Engineer: The target is DNA polymerase III subunit chi from Gammaproteobacteria.

Target sequence: MNQGCFYLLPDHAGPDAPEQLACRLATDAYRQGLGVFIHTRDQAQAEALDELLWQQSPDSFVAHNLQGEGPRQGAPVVIGWQAPHQGRPLLINLAPQAPAFARRFNRLLDFVPPDEAGKQLARERFKAYRQAGVELTTAPAPSQTEDA

Starting antibody Fv, numbered sequentially along its heavy (H:) and light (L:) chains: VH: EVQLQESGPSLVKPSQTLSLTCSVTGDSVTSIRWSWIRKFPGNKLEYMGYINLSGIAYYHPSLKSRISITRDTSKNQHYLQLSSVTTEDTATYYCANFHATYWGEGTLVTVSA VL: DIVLTQSPATLSVTPGDSVSLSCRASQSIGGGLHWYQQKSHESPRLLIKYANELESGIPSRFSGSGSGTDFTLSINSVETEDFGMYFCQQQFSPLATFGGGTKLEIK

Co-folded model of the target and the binder:
């Protein structure tokens, strides 16, 4: 069954809060042995996430690469702005529009930013996922200062 | 299938600039990140640096004052320049992707008078 | 700077022997370690990725283990085509570093 969760970011969340939370969620999934595809809006966002994952502490190591790089079947965490060729259990979406390939993932995670324009785009993604048959929930975003 | 081929001079005099070209076929030079790695006599490997997707290069700190990695998207090539070479820069030079999972065939460059 | 120390520097064996090659990191690198083989006049070939994952097309006699600071490449029943140089590489940081290598040679 395809399932998804929208994390509600708090009103005071900074502009990079979705990227920070995505890295935390990918790290948690990696520690559980789950493969992740992080879908970004563009190349610049993908490189920023790649850099954030490189900067983590030794006890938070995450094997990751940009889409199309790395070993033949990629790292457990892959970051990209185009449709993936290989499937993974978890999608984390940071792009403004719902990816057409979302239903190919067992689970997806998405974000509701605090600004009205971002909320409207999130409503459109929620609608698109539901029309694709994804079973959706919402939850408050977990604290960025707490470890999993 | 991605193929990487190094080209350039096999002999460079001390104090000159070593210039090498990596020709990429089977993928775009902007699709992934590319690196240069060298192997010294005695089998020591050194990751010299890489160029990211936006064309910004990052270098090993020991080379930072003498190295330049650039690309030409129209020719599908990326380049290594190493200035002020000494005999200690004699090595086999490889181009590779960022993660070093694909390597070119390598080219021996000798620095001598 | 992450230093990788490989030991032994040279390992002389007879085909059919089983061997282990060591790589030690100067700090914890989690599972961010790869193993390469380089034969004479060839480019390096990836054998093991992320400490213990066998690369596609590599014979199953190769295996990797370890996490943190201590890593091992094992070759079960060495074959004549296995002689050459073996390097570990950290990919914990974007600028990789390599170990000094272990030469596997015929006794």
């Amino acid at each position: 069954m395809n399932q998804g969760c929208f994390y509600l970011l708090p009103d005071h969340a900074g502009p990079d809060a979705p990227e920070q939370l995505a890295c935390r969620l990918a790290t948690d999934a990696y520690r559980q042995g789950l493969g992740v595809f992080i879908h970004t809006r563009d190349q610049a966002q993908a490189e920023a996430l790649d850099e954030l994952l490189w900067q983590q502490s030794p006890d938070s190591f995450v094997a990751h690469n940009l889409q199309g790089e790395g070993p033949r079947q990629g790292a457990p965490v892959v970051i990209g702005w185009q449709a993936p060729h290989q499937g993974r259990p978890l999608l984390i979406n940071l792009a403004p529009q719902a990816p057409a390939f979302a239903r190919r993932f067992n689970r997806l995670l998405d974000f509701v930013p605090p600004d009205e324009a971002g909320k409207q785009l999130a409503r459109e993604r929620f609608k698109a996922y539901r029309q694709a048959g994804v079973e959706l929930t919402t939850a408050p975003a977990p604290s960025q200062t707490e470890d999993a | 299938e991605v193929q990487l081929q190094e080209s350039g001079p096999s002999l460079v005099k001390p104090s000159q600039t070593l210039s090498l070209t990596c020709s990429v076929t089977g993928d775009s030079v902007t699709s992934i990140r590319w690196s240069w790695i060298r192997k010294f006599p005695g089998n020591k490997l050194e990751y010299m640096g890489y160029i990211n997707l936006s064309g910004i290069a990052y270098y090993h700190p020991s080379l930072k004052s003498r190295i330049s990695i650039t690309r030409d998207t129209s020719k599908n090539q990326h380049y290594l320049q190493l200035s002020s070479v000494t005999t200690e820069d004699t090595a086999t030079y490889y181009c590779a992707n960022f993660h070093a999972t694909y390597w070119g065939e390598g080219t021996l460059v000798t620095v001598s008078a | 700077d992450i230093v990788l120390t490989q030991s032994p520097a040279t390992l002389s064996v007879t085909p059919g022997d089983s061997v282990s090659l060591s790589c030690r990191a100067s700090q914890s690198i989690g599972g961010g370690l790869h193993w390469y083989q380089q034969k004479s006049h060839e480019s390096p070939r990836l054998l093991i990725k992320y400490a213990n994952e066998l690369e596609s097309g590599i014979p199953s006699r190769f295996s990797g283990s370890g996490s943190g600071t201590d890593f091992t490449l094992s070759i079960n029943s060495v074959e004549t085509e296995d002689f050459g140089m073996y390097f570990c590489q950290q990919q914990f940081s974007p600028l990789a570093t390599f170990g000094g290598g272990t030469k596997l040679e015929i006794k």

Analyst: All structures and binding outcomes here are computed by a model, not measured in a lab.

Engineer: The first mutant changes L: proline 94 to phenylalanine in CDR-L3, where the proline rests against the target's Trp54. How does it compare with the starting design, our reference?

Analyst: It ranks far worse, and the model cannot place the antibody reliably. A large aromatic ring may not fit where the compact proline sits.

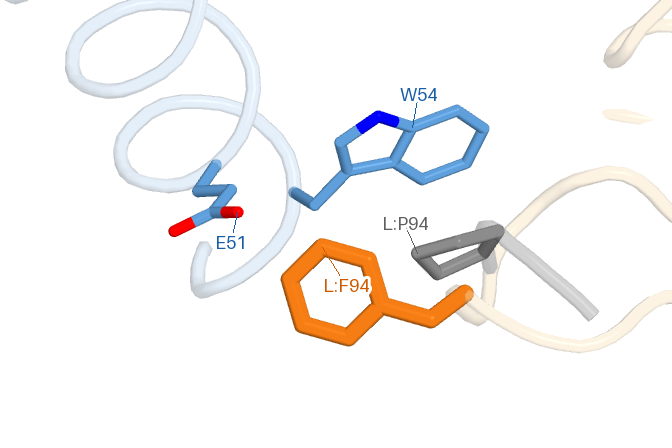
L: proline 94 to phenylalanine near the target's Glu51 and Trp54, with the old side chain gray, the new one orange and target residues blue. The close-ups each come from a single predicted structure, whose polar contacts are dashed; the text follows the consensus of the predictions, so the two can differ.

Engineer: What about H: phenylalanine 98 to valine with L: glycine 31 to leucine? The phenylalanine, in CDR-H3, contacts the target's Trp54, and the glycine grazes its Phe61.

Analyst: The pair is predicted to diminish binding, and the arrangement becomes uncertain. Losing an aromatic partner for Trp54 could explain it, as could crowding from the leucine.

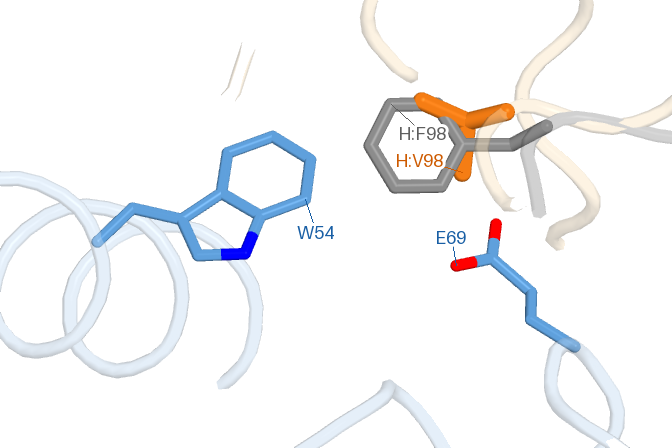
H: phenylalanine 98 to valine, with the target's Trp54 and Glu69.

Engineer: Next come H: asparagine 52 to serine, L: tyrosine 50 to tryptophan, L: glutamate 53 to methionine and L: phenylalanine 92 to arginine. H:Asn52 brushes the target's Glu47, L:Tyr50 covers its Phe61, Ala63, Ala75 and Pro76, and L:Phe92 meets its Pro58 and Phe61. L:Glu53 has no consistent partner.

Analyst: This mutant ranks better and becomes the reference. L:Trp50 keeps Phe61, Ala63 and Ala75, while L:Met53 takes over Pro76. L:Arg92 retains the old contacts and hydrogen-bonds to the target's backbone at Trp54 and Gln56. H:Ser52 stays peripheral. The new bonds and nonpolar coverage plausibly help, but no edit can be credited alone.

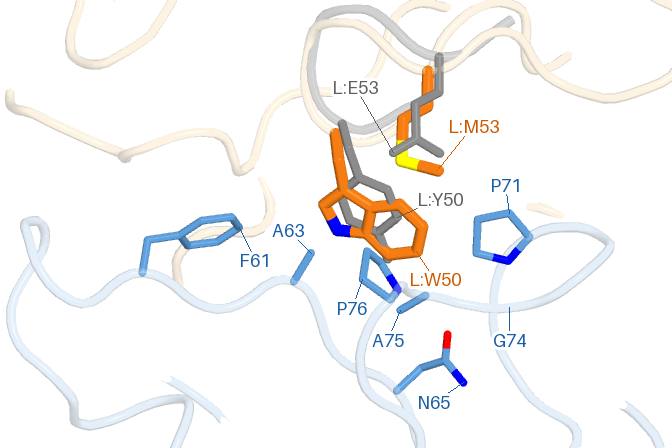
L: tyrosine 50 to tryptophan and L: glutamate 53 to methionine, with target residues including Phe61, Ala63, Ala75 and Pro76.

Engineer: And H: histidine 99 to methionine with L: serine 56 to valine? The histidine lies along the target's Asn65, Glu69 and Gly70, and the serine against its Arg72.

Analyst: By the model, this mutant is more likely to bind, so both edits join the reference. H:Met99 keeps the same partners, and L:Val56 reaches Gln73 as well as Arg72. Less polar side chains may settle more readily against this target loop.

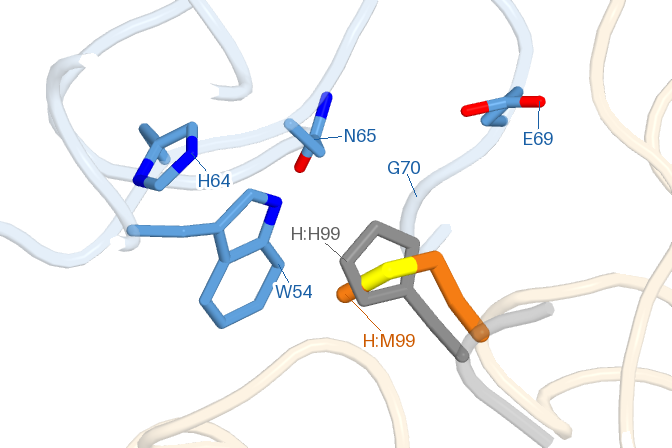
H: histidine 99 to methionine, with target residues including Asn65, Glu69 and Gly70.

Engineer: Take H: arginine 33 to valine with L: tryptophan 50 to isoleucine. The CDR-H1 arginine forms salt bridges with the target's Asp50 and Glu69 and touches its Leu66. The tryptophan covers its Phe61, Ala63 and Ala75.

Analyst: The ranking is far worse, with no dependable bound structure. Valine cannot pair with acids, and isoleucine offers less surface than tryptophan, so either could be responsible.

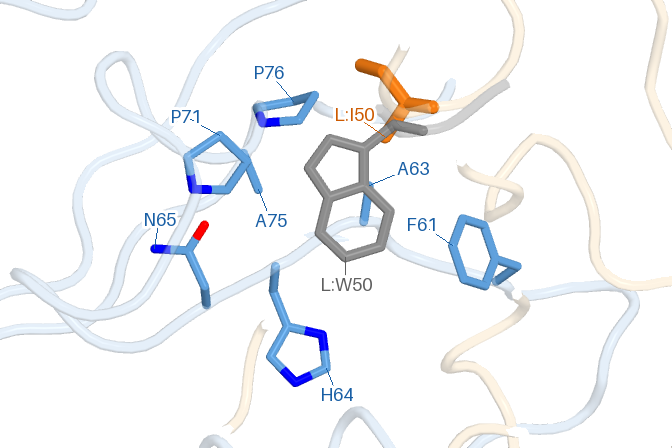
L: tryptophan 50 to isoleucine, laid onto the earlier design's pose, near the target's Phe61, Ala63 and Ala75.

Engineer: What happens with only H: arginine 33 to asparagine, at that same site between the target's Asp50 and Glu69?

Analyst: Predicted binding diminishes sharply, and the model finds no convincing placement. Asparagine is polar but short and neutral, which suggests these acids need arginine's reach and positive charge.

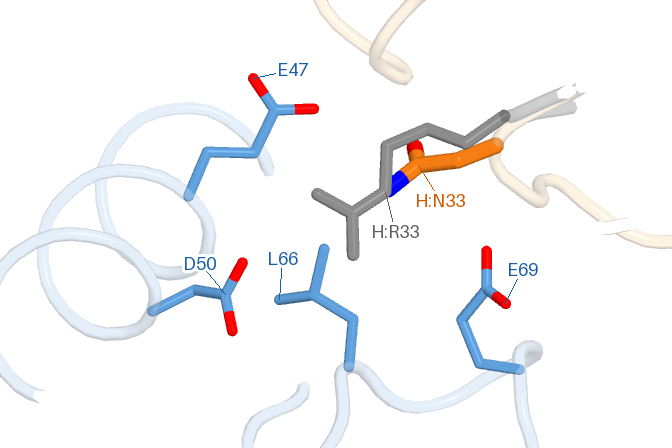
H: arginine 33 to asparagine, with the target's Glu47, Asp50, Leu66 and Glu69.

Engineer: Another mutant combines H: phenylalanine 98 to arginine, H: threonine 101 to serine, L: glycine 31 to serine and L: glutamate 55 to alanine. The heavy-chain residues contact the target's Trp54 and Pro71, respectively. The glycine skims its Phe61, and the glutamate its Pro71 and Arg72.

Analyst: It ranks far worse, and its position on the target is unresolved. Losing the ring beside Trp54 is again a suspect, though the other edits may contribute.

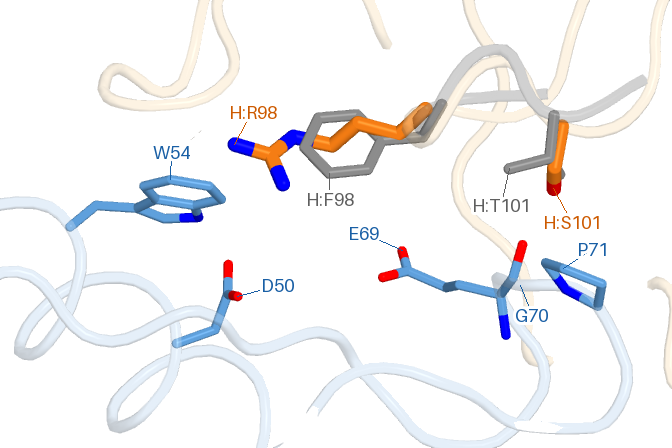
H: threonine 101 to serine and H: phenylalanine 98 to arginine, with target residues including Trp54 and Pro71.

Engineer: How about H: asparagine 97 to serine? This CDR-H3 asparagine hydrogen-bonds to the backbone of the target's Glu69.

Analyst: The ranking is essentially unchanged, and the reference stays. Serine makes no lasting target contact, so that bond appears dispensable.

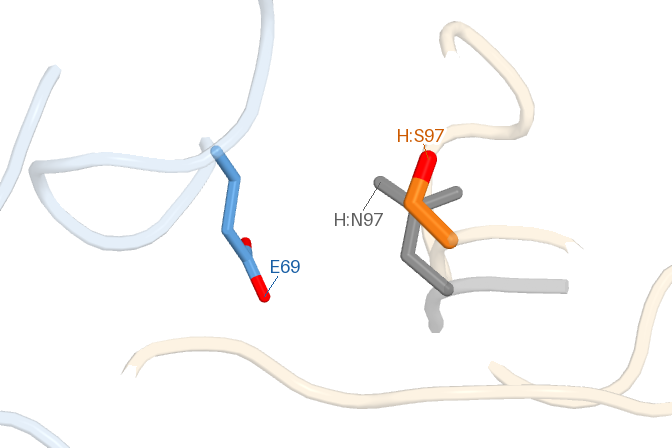
H: asparagine 97 to serine, with the target's Glu69.

Engineer: In CDR-H2, consider H: serine 52 to glutamate with H: serine 54 to leucine. Both serines lightly touch the target's Glu47, and H:Ser54 also its Gln43.

Analyst: The model finds this mutant far less likely to bind and cannot settle on a complex. The added acid may repel Glu47, or the larger side chains may crowd that helix.

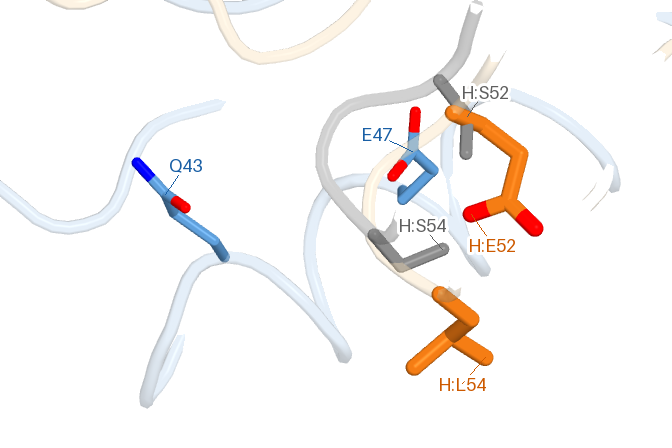
H: serine 52 to glutamate and H: serine 54 to leucine, with the target's Gln43 and Glu47.

Engineer: Then H: leucine 53 to isoleucine with L: isoleucine 29 to threonine? The leucine contacts the target's Gln43, Glu47 and Leu66, with backbone hydrogen bonds to the first two. L:Ile29 grazes its Phe61.

Analyst: It ranks about level, so neither edit is kept. H:Ile53 holds only Gln43, and L:Thr29 still grazes Phe61. L:Trp50 gains the target's Pro76, while H:Met99 loses its Glu69 and L:Leu46 its Pro71. The contacts don't explain why these losses cost so little.

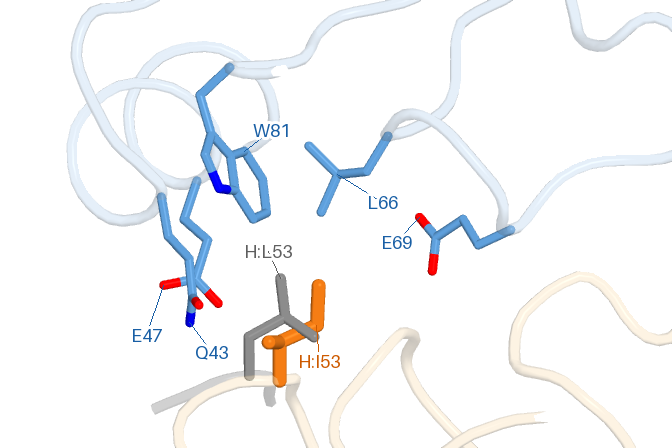
H: leucine 53 to isoleucine, with target residues including Gln43, Glu47 and Leu66.

Engineer: What of L: glycine 30 to arginine with L: tryptophan 50 to tyrosine? The glycine is at the fringe of the target's Pro58 and Phe61, and the tryptophan lies over its Phe61, Ala63 and Ala75.

Analyst: A large drop in binding is predicted. L:Arg30 now presses on Phe61, while L:Tyr50 leaves it and covers Ala63, Ala75 and Pro76. Arginine may be a poor substitute for an aromatic partner there, but the edits' effects cannot be separated.

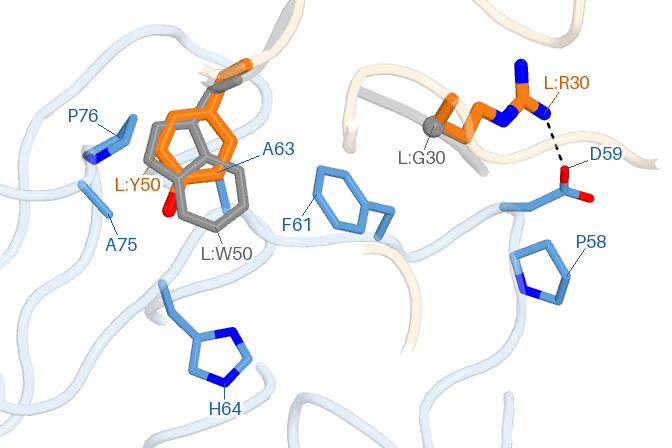
L: tryptophan 50 to tyrosine and L: glycine 30 to arginine, with target residues including Pro58, Phe61 and Ala63.

Engineer: L: tryptophan 50 to tyrosine also appears with H: serine 54 to alanine, H: phenylalanine 98 to lysine and L: glycine 32 to methionine. The serine skims the target's Gln43 and Glu47, the phenylalanine meets its Trp54, and the glycine borders its Phe61.

Analyst: This one ranks worse. L:Tyr50 keeps the tryptophan's partners and hydrogen-bonds to the target's His64 backbone, L:Met32 reaches Trp54 and Phe61, and H:Arg33 adds a salt bridge to Glu47. However, H:Lys98 leaves Trp54 and only brushes Glu69, and L:Gln91 loses Trp54 too. Those losses may outweigh the gains.

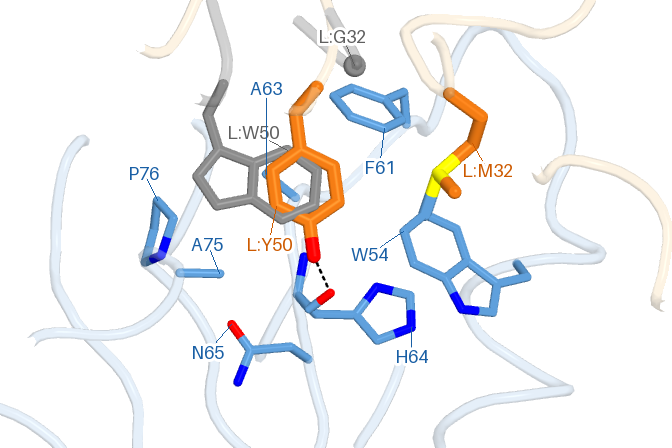
L: tryptophan 50 to tyrosine and L: glycine 32 to methionine, with target residues including Trp54, Phe61 and His64.

Engineer: What does H: leucine 53 to aspartate do, where the leucine meets the target's Gln43, Glu47 and Leu66?

Analyst: It makes the antibody less likely to bind, by the model. Aspartate keeps only Gln43 and puts negative charge near Glu47. Since isoleucine sheds the same contacts at little apparent cost, repulsion is the likelier reason.

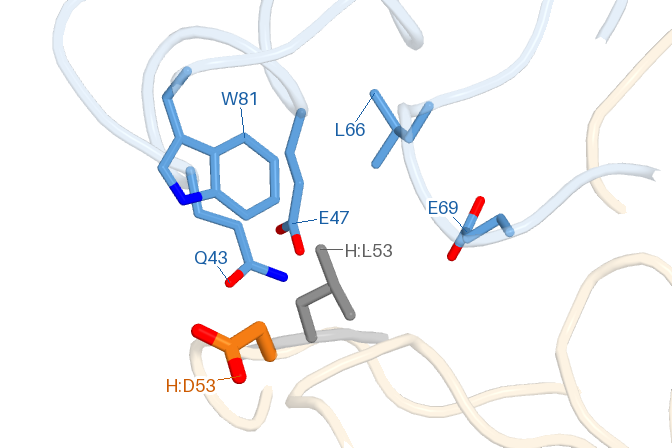
H: leucine 53 to aspartate, with target residues including Gln43, Glu47 and Leu66.

Engineer: And L: serine 93 to histidine, a CDR-L3 position in glancing contact with the target's Trp54?

Analyst: Predicted binding hardly moves, and the reference stands. Histidine remains marginal too, although neighboring L:Arg92 picks up the target's Phe61. This side chain seems to contribute little.

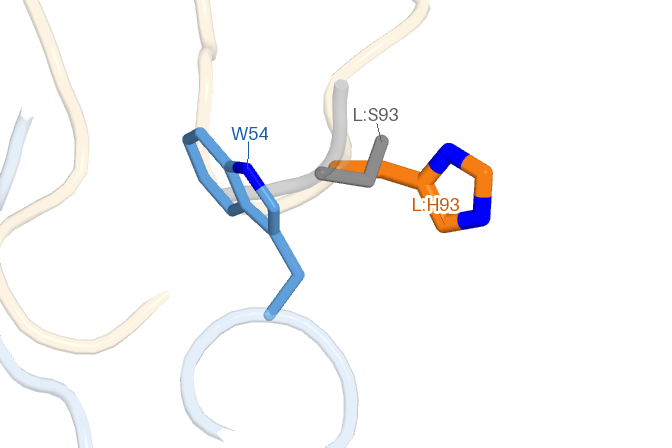
L: serine 93 to histidine, with the target's Trp54.

Engineer: Now H: arginine 33 to glutamate with H: leucine 53 to valine. The arginine bridges the target's Asp50 and Glu69, and the leucine sits by its Gln43, Glu47 and Leu66.

Analyst: The mutant ranks far worse and yields no trustworthy complex. Glutamate would face acids in place of the salt bridges, which probably suffices, since asparagine alone causes a large drop. The valine's share is unknown.

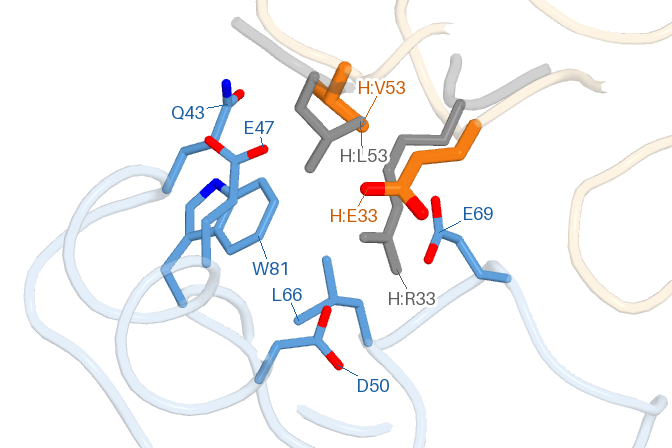
H: arginine 33 to glutamate and H: leucine 53 to valine, laid onto the earlier design's pose, with the target's Glu47, Asp50 and Glu69.

Engineer: Suppose H: leucine 53 to isoleucine comes with L: serine 28 to arginine, L: lysine 49 to serine and L: proline 94 to serine. Those light-chain residues respectively graze the target's Pro58, contact its Pro71 and rest on its Trp54.

Analyst: The ranking is about the same, so nothing carries forward. L:Arg28 contacts Pro58 and forms a salt bridge with the target's Asp59, and L:Ser49 keeps Pro71. H:Ile53 again holds only Gln43, and L:Ser94 loosens from Trp54. Gains and losses may cancel.

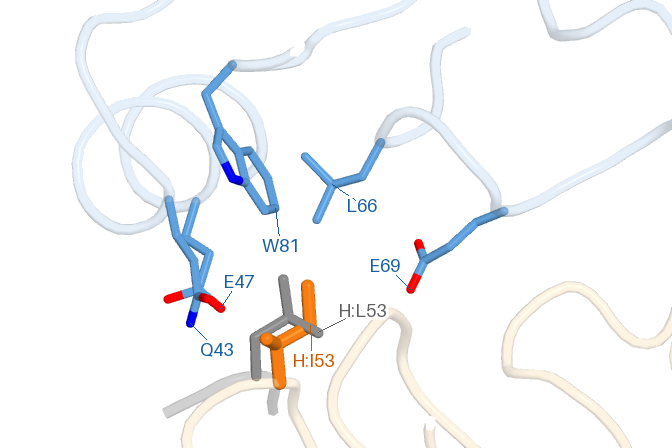
H: leucine 53 to isoleucine, with the target's Gln43, Glu47, Leu66, Glu69 and Trp81.

Engineer: What about L: lysine 49 to leucine alone? This framework lysine lies against the target's Pro71.

Analyst: The edit is predicted to boost binding and enters the reference. Leucine keeps Pro71, and a nonpolar side chain probably suits that ring better than a charged one, especially beside the target's Arg72. L:Ser28 gains Pro58 and L:Trp50 gains Pro76, though H:Thr101 and L:Leu46 lose Pro71.

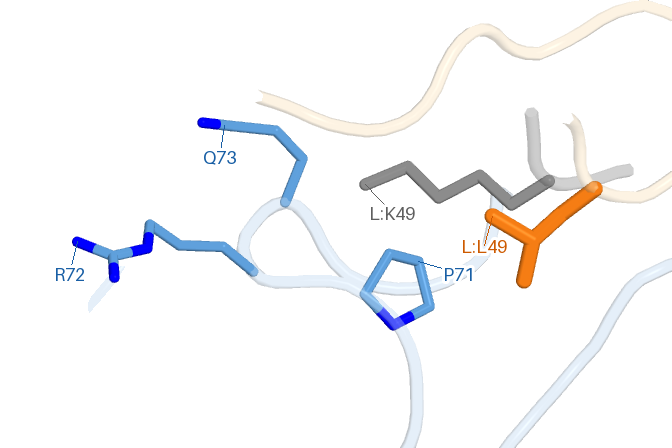
L: lysine 49 to leucine, with the target's Pro71, Arg72 and Gln73.

Engineer: Which design is best overall?

Analyst: That last mutant, which ranks far better than the start and has a confidently predicted interface. It carries H:Ser52, H:Met99, L:Leu49, L:Trp50, L:Met53, L:Val56 and L:Arg92.

Final sequences: VH: EVQLQESGPSLVKPSQTLSLTCSVTGDSVTSIRWSWIRKFPGNKLEYMGYISLSGIAYYHPSLKSRISITRDTSKNQHYLQLSSVTTEDTATYYCANFMATYWGEGTLVTVSA VL: DIVLTQSPATLSVTPGDSVSLSCRASQSIGGGLHWYQQKSHESPRLLILWANMLEVGIPSRFSGSGSGTDFTLSINSVETEDFGMYFCQQQRSPLATFGGGTKLEIK

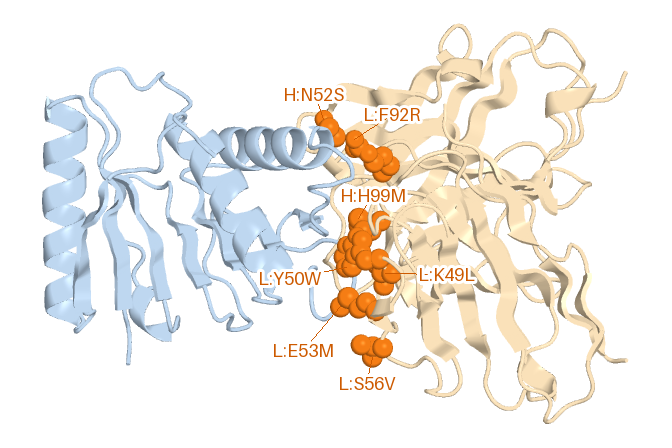
The whole final complex, with the target pale blue, the binder pale orange and side chains that differ from the start as orange spheres.

Engineer: So what does this target want from a binder?

Analyst: The predictions favor a long, positive side chain, H:Arg33, between the target's Asp50 and Glu69. Around its Trp54 they favor aromatic H:Phe98, L:Gln91 and a compact residue such as L:Pro94, with L:Arg92 bonding to the target's backbone. Its Phe61, Ala63, Pro71, Ala75 and Pro76 suit the broad ring of L:Trp50, with nonpolar L:Leu49 alongside. Methionines at H:99 and L:53 also feature, though neither is tested alone, and H:53 takes leucine or isoleucine.

The predictions argue against replacing H:Arg33, placing acids near the target's Glu47 or putting a bulky ring at L:94. More tentatively, since the evidence comes from combined edits, they favor keeping H:Phe98 and leaving the glycines at L:30 to L:32 small.